Client: A phenylalanine stands out on a strand of this site, near a helix bearing isoleucine, methionine and aspartate. The target is a Uma2 family endonuclease from Streptosporangiales, possibly just one domain, and the binder is a 77-residue minibinder.

Target: MMAALPDDYWLLSIRQQPEQMTAAEYEALPEDISKMIEIVDGYVVFCESPTREHQKAGLRLVTLIERHARSAMKRGHDCLDANIDVDLRIRDIPLSNRRPDVILYRCIDRGDRLRPEHALLVVEIVSPGSETQDTMDKLAEYAKAGIPHYWIARLDDTGVSLIQLYQIDPATLLYKHTGTVMKAEAGGPPEISVPIPITVDWAALEY

Starting binder: MNKWLYIEKDLKSGKKKYKLRMLMAFRGNKVKILAILFRTDIPKSVGLELEVNVKVPEKELEKALKEIKKKVEEAMK

Co-folded model of the target and the binder:
């Protein structure tokens, strides 16, 4: 039936594999494998499969951010783009490659690699019960890379219910928590002024 | 110890041809395994036969791989 390949051959090769993955090794992986991992200082980190709700929240957030990016460009801002689940090449050596849930960035040429100097904002979406340590590790990593703004968007039963805002301190390369906007029954939609003006329409961020 | 291993195998059963792709990553006392099996003699869009994404203790790795092998053999029937 199947060829008589030794089941143990690949176990023996584990002891001889490098601990860190290079950019060339990462790029040699087929996309259906590489899209399931992130790399931190050469070390593989598996992405959890997103829930339907997580995916919908990503769609809602990128739609909101892109709409406001278009408005900013109409008012004279340089070219902006927004995307979900794309590679962000933090560093080539040792390799660090993240796939942020949502990213707002200055337009890059087709074929160019998206890098921290292009990024204005990275958003990470956190479902209830998700581990806080992972979001804090990413916070430190993005700050060290010099990305100006970082959001943590938190979900409830209705959609995105809370966004924690972080802004880089360029002197220290550490994020400062600059505010939190929350879905509320009263009051108008919150206004965020940086990196671009965004009116947080909570109804637009519902599932 | 943090290690990784990627395995790609061409397989066949009668006239049917397959590819198995497997990535394993070791972190602490755990191993995460992603395995996909798909037909290569038909378009990929209809050729996916198996997808396994599991997290097991490292001491259970051999058991998990035997279970994946069994699922691959069943899918190839």
């Amino acid at each position: 039936m199947m060829a008589a390949l030794p089941d143990d051959y690949w176990l023996l090769s584990i002891r001889q594999q490098p601990e860190q993955m290079t950019a060339a090794e990462y790029e040699a992986l087929p996309e259906d494998i590489s899209k399931m991992i992130e790399i931190v200082d050469g070390y593989v980190v598996f992405c959890e499969s997103p829930t339907r709700e997580h995916q919908k929240a990503g769609l809602r957030l990128v739609t909101l951010i892109e709409r406001h990016a278009r408005s900013a460009m109409k008012r004279g801002h340089d070219c902006l783009d927004a995307n979900i689940d794309v590679d962000l090449r933090i560093r080539d050596i040792p390799l660090s490659n993240r796939r942020p849930d949502v990213i707002l960035y200055r337009c890059i040429d087709r074929g160019d690699r998206l890098r921290p100097e292009h990024a204005l904002l990275v958003v990470e979406i956190v479902s209830p019960g998700s581990e806080t340590q992972d979001t804090m590790d990413k916070l430190a990593e993005y700050a060290k890379a010099g990305i100006p703004h970082y959001w943590i968007a938190r979900l409830d039963d209705t959609g995105v219910s809370l966004i924690q805002l972080y802004q880089i301190d360029p002197a220290t390369l550490l994020y400062k928590h600059t505010g939190t906007v929350m879905k509320a029954e009263a009051g108008g939609p919150p206004e965020i002024s940086v990196p671009i003006p965004i009116t947080v329409d909570w109804a637009a961020l519902e599932y | 110890m943090n290690k990784w291993l990627y395995i790609e195998k061409d397989l066949k059963s009668g006239k049917k041809k397959y590819k198995l792709r497997m990535l394993m990553a070791f972190r602490g006392n755990k191993v995460k395994i992603l395995a996909i099996l798909f037909r290569t003699d038909i378009p990929k869009s209809v050729g996916l036969e198996l997808e396994v994404n599991v997290k097991v203790p490292e001491k259970e790795l051999e058991k998990a791989l035997k279970e994946i092998k069994k699922k691959v053999e069943e899918a190839m029937k």

Consultant: Every structure and outcome here is a prediction, with no affinity measurements behind it. Each step mutates the baseline, meaning the best binder so far.

Client: Is binding lost with K32->N?

Consultant: No, it's predicted to improve, so N32 joins the baseline. Both side chains lie against target F46 from the binder's third strand. Elsewhere, binder W4 gains a hydrogen bond to the backbone of target Q20, and binder L20 and M22 meet target W10, while contacts with target M2 disappear. The shorter, uncharged residue may let the sheet settle differently.

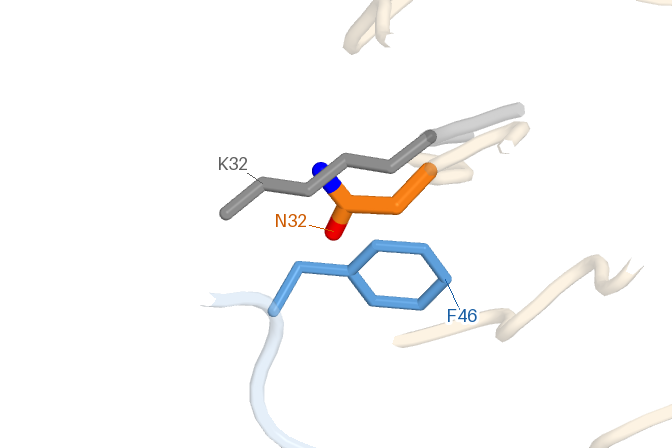
K32->N beside target F46, with the old side chain gray, the new one orange and target residues blue. Here and below, any dashes link polar atoms that lie close in one sampled model; the text goes by what most predictions agree on, which may be fewer bonds.

Client: How would you characterise F38->Q?

Consultant: Predicted binding is impaired, and the baseline stays. F38, on the third strand, only grazes target D32, and glutamine finds no lasting partner. Binder R21 also loses its packing against target D32 and I33, which may outweigh new contacts with target W10 and R15.

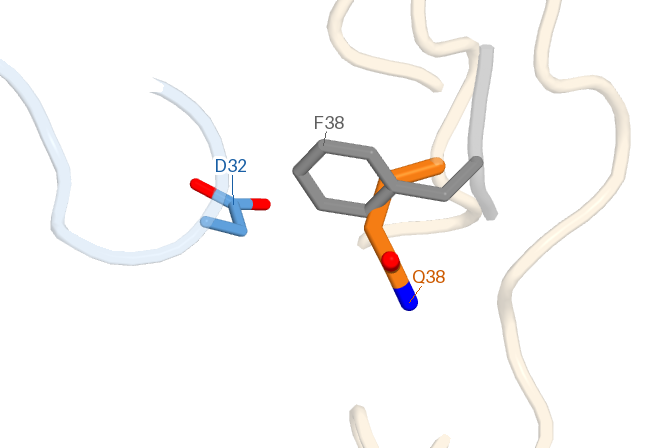
F38->Q near target D32.

Client: Do L5->H and E8->I together leave binding unchanged?

Consultant: No, predicted binding falls sharply, so neither is kept. On the first strand, binder L5 rests against target Q17 and binder E8 brushes target P30. The variant has no reliable placement on the target, so contacts can't tell us which mutation is responsible.

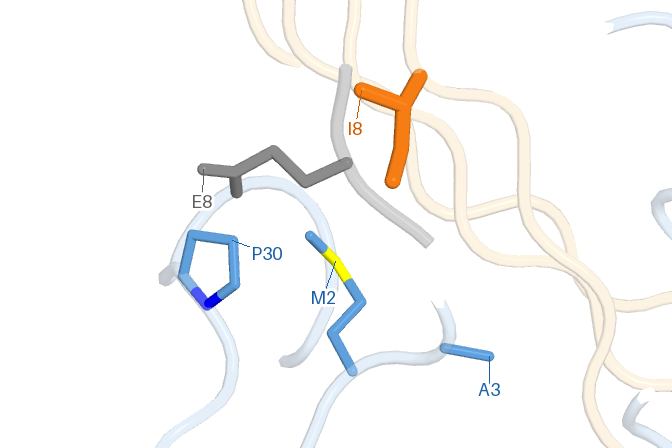
E8->I laid onto the baseline's pose, with target M2, A3 and P30.

Client: Is E8->H with L20->I predicted to strengthen or weaken binding?

Consultant: To weaken it greatly, again without a dependable pose, and both are dropped. L20, on the second strand, leans on target W10, and isoleucine branches closer to the backbone, which might spoil that fit. Losing binder E8 near target P30 is common to this step and the previous one, but neither isolates it.

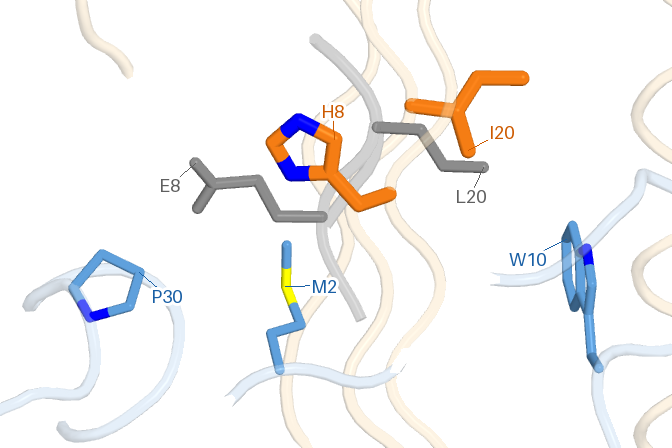
L20->I and E8->H laid onto the baseline's pose, with target M2, W10 and P30.

Client: Which direction does affinity move with R21->Q and F26->W?

Consultant: Essentially nowhere in the prediction, so the baseline stands. On the second strand, Q21 keeps arginine's contacts with target P30 and I33 but gives up the salt bridge to target D32. W26 loses phenylalanine's contact with target I14. Neither interaction seems indispensable, though new contacts, such as binder I36 with target I33, could be compensating.

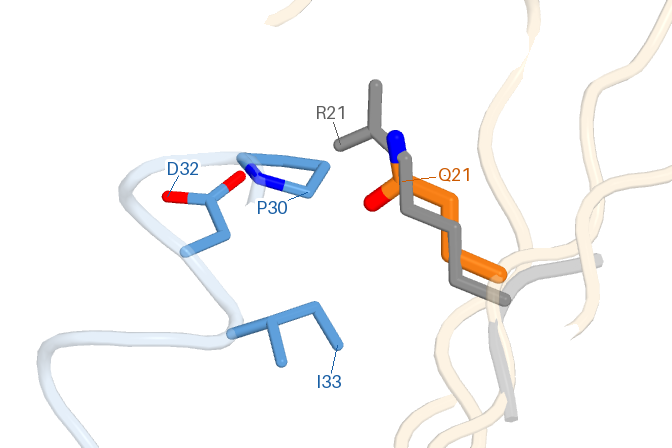
R21->Q with target P30, D32 and I33.

Client: What's the verdict on R21->L with E51->K?

Consultant: Favourable: predicted binding improves, and both enter the baseline. L21 also gives up the salt bridge, but offers a fully hydrophobic side chain to target P30 and I33. On the fourth strand, E51 has no stable contact, whereas K51 reaches target M36, plausibly with its long hydrocarbon stem. Either mutation, or both, could supply the gain.

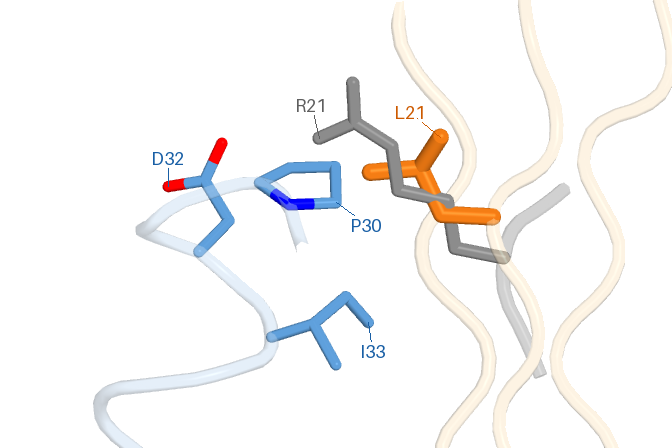
R21->L with target P30, D32 and I33.

Client: Is binding lost with L34->N?

Consultant: Yes, predicted binding declines steeply, and leucine stays. From the third strand, L34 touches target I33, M36 and F46. Asparagine retains the latter two but loses I33, and binder K51 comes away from target M36. A polar amide probably fits poorly among these oily side chains, which offer little to replace its hydrogen bonds with water.

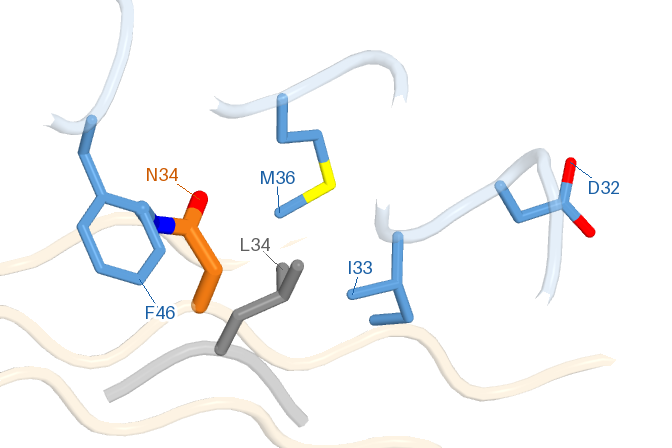
L34->N among target D32, I33, M36 and F46.

Client: How would you characterise F38->Q on the present baseline?

Consultant: Predicted binding is improved, and Q38 is carried forward. Here F38 has no persistent target contact, while glutamine hydrogen-bonds to target D32. The same mutation hurt when the binder still had R21 and E51. Removing the arginine may have freed the aspartate for a new partner, although position 51 has changed too. A mutation's value can depend on its neighbours.

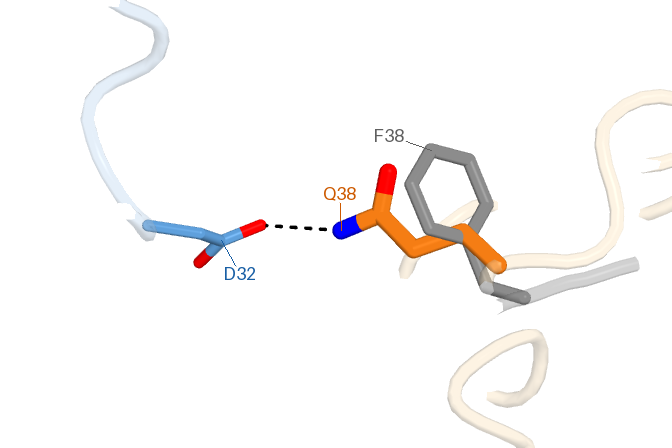
F38->Q beside target D32.

Client: With Q38 in place, does L34->N leave binding unchanged?

Consultant: No, modelled binding goes far down, and the mutation is discarded. Asparagine again stays against target M36 and F46 while losing I33. The added hydrogen bond nearby apparently can't make up for poorer hydrophobic packing.

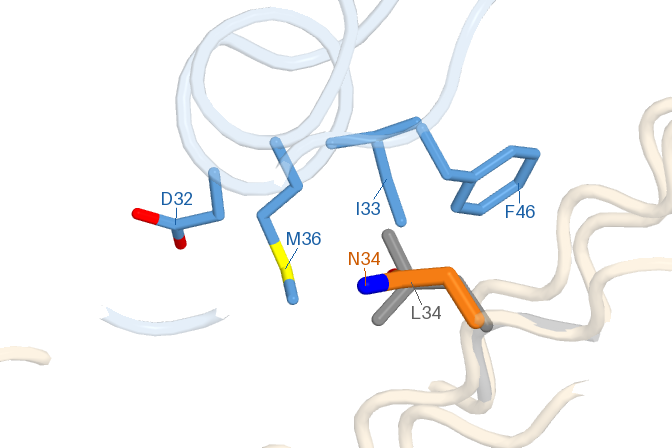
L34->N with target D32, I33, M36 and F46.

Client: Is N32->Q together with L34->N predicted to strengthen or weaken binding?

Consultant: To weaken it severely, so the baseline holds. Q32 still touches target F46, but N34 keeps only target M36. Binder L23 and A25 also lose target F46, although binder R27 picks it up. L34->N is very damaging alone, so this says little about Q32 except that it offers no rescue.

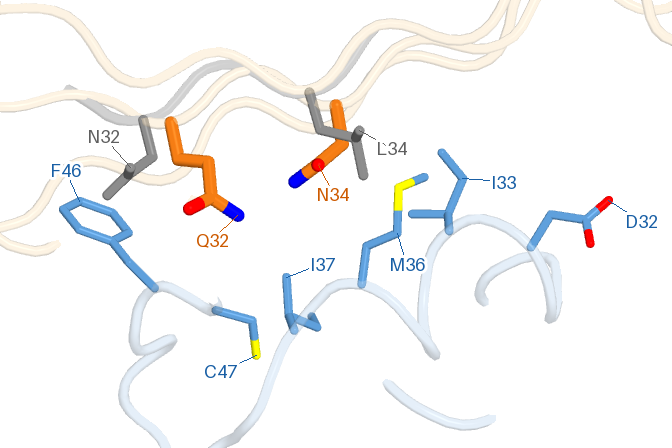
L34->N and N32->Q with target D32, I33, M36, I37, F46 and C47.

Client: Which direction does affinity move with L11->Q?

Consultant: Sharply downward in the prediction, with no trustworthy bound arrangement, and L11 is retained. This first-strand leucine has no consistent target contact in the baseline, so the contacts don't explain the result. It might support the binder's own fold.

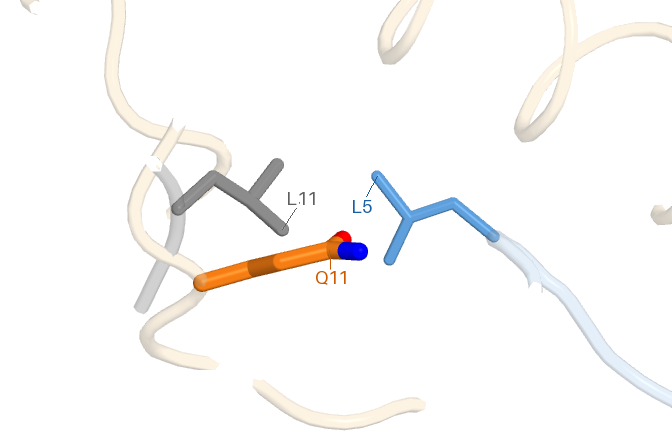
L11->Q laid onto the baseline's pose, near target L5.

Client: What's the verdict on K3->G?

Consultant: Neutral. Predicted binding is about the same, and the baseline keeps lysine. K3, early in the first strand, lies against target I14 and E19 and hydrogen-bonds to the backbone of target R15 and Q17. Glycine merely skims target P18 and E19. Those lysine contacts may be worth little because an exposed, flexible side chain pays a price to be held still.

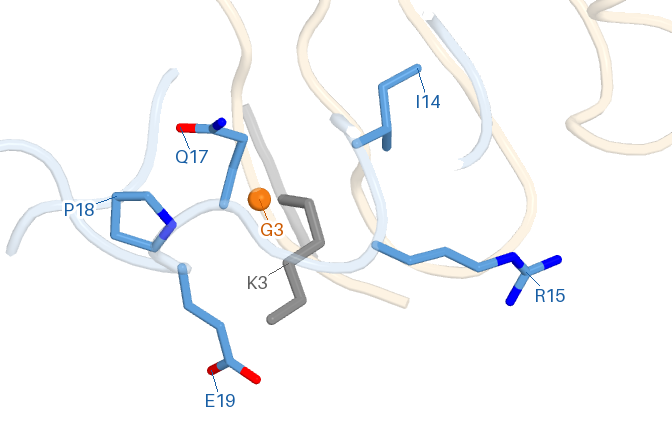
K3->G with target I14, R15, Q17, P18 and E19.

Client: Is binding lost with Y18->F?

Consultant: No, it's predicted to be roughly preserved, and the baseline is unchanged. Neither ring at this second-strand position engages the target steadily, so the hydroxyl seems to matter little. Binder M24 gains a contact with target W10, without evident benefit.

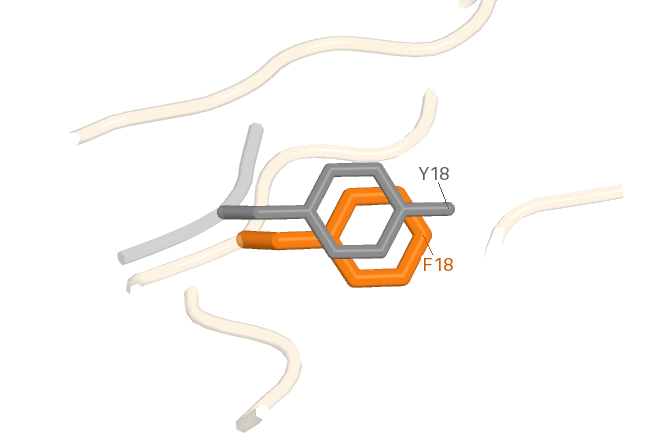
Y18->F, with no target residue close enough to be drawn.

Client: How would you characterise I7->V?

Consultant: Predicted binding is essentially unchanged, so I7 stays. On the first strand, isoleucine has no regular target partner, while the smaller valine touches target W10. Both are branched hydrophobic residues suited to a strand, and contacts with W10 come and go between variants without tracking the outcome.

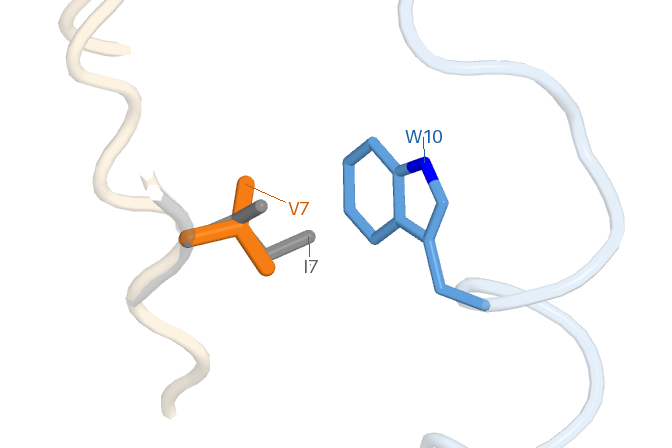
I7->V near target W10.

Client: Does N53->K leave binding unchanged?

Consultant: Yes, more or less, by the prediction, and it isn't adopted. From the fourth strand, N53 lightly touches target M36, F46, C47 and S49. Lysine settles against target F46 and hydrogen-bonds to the backbone of target C47. As with binder K3, such bonds may largely replace ones made with water.

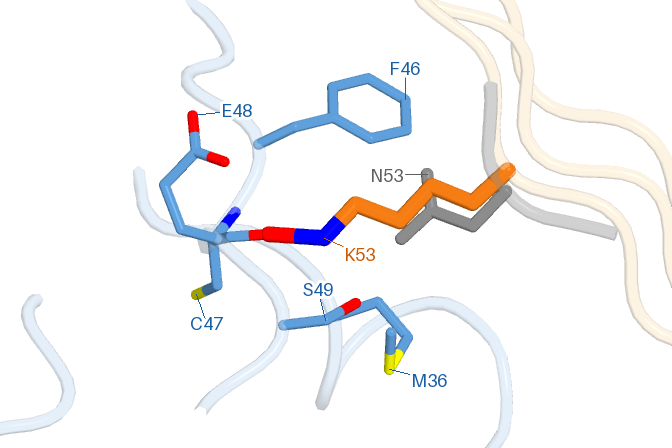
N53->K with target M36, F46, C47, E48 and S49.

Client: Which design comes out best overall?

Consultant: The one carrying R21->L, K32->N, F38->Q and E51->K. Its predicted binding is far better than the starting binder's, and its interface is modelled with confidence.

Final binder: MNKWLYIEKDLKSGKKKYKLLMLMAFRGNKVNILAILQRTDIPKSVGLELKVNVKVPEKELEKALKEIKKKVEEAMK

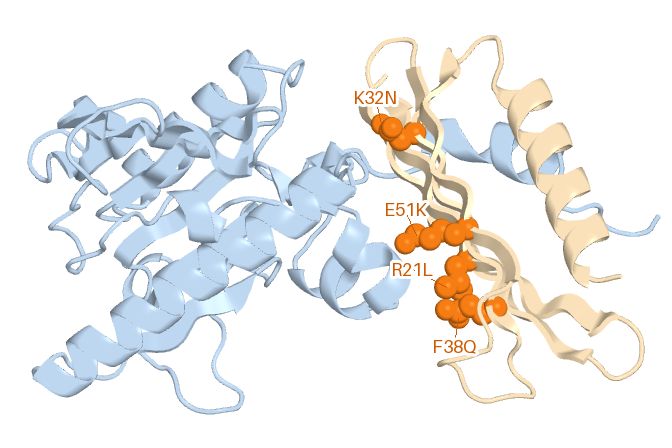
The final complex, with the target pale blue, the binder pale orange and side chains that differ from the start as orange spheres.

Client: What does this target want from a binder?

Consultant: The predictions favor hydrophobic cover over target I33, M36 and F46, with leucine at binder position 34 the best-supported choice. Binder L23 and A25 extend that cover, W4 sits against target P18, M21, E25 and V44, and Y6 meets target L29, P30 and I33, though none of these is varied here.

Around that core, they favor asparagine over lysine at binder position 32, and binder L21 and K51 as a pair. In that setting, binder Q38 supplies a hydrogen bond to target D32, alongside a salt bridge from binder K44. The substitutions tried at binder positions 3, 7, 18 and 53 make little difference.

They argue against asparagine at binder position 34, glutamine at 11, and Q38 while R21 and E51 remain. The paired changes involving binder L5, E8 and L20 are also best avoided. An extra contact alone is no assurance of better predicted binding.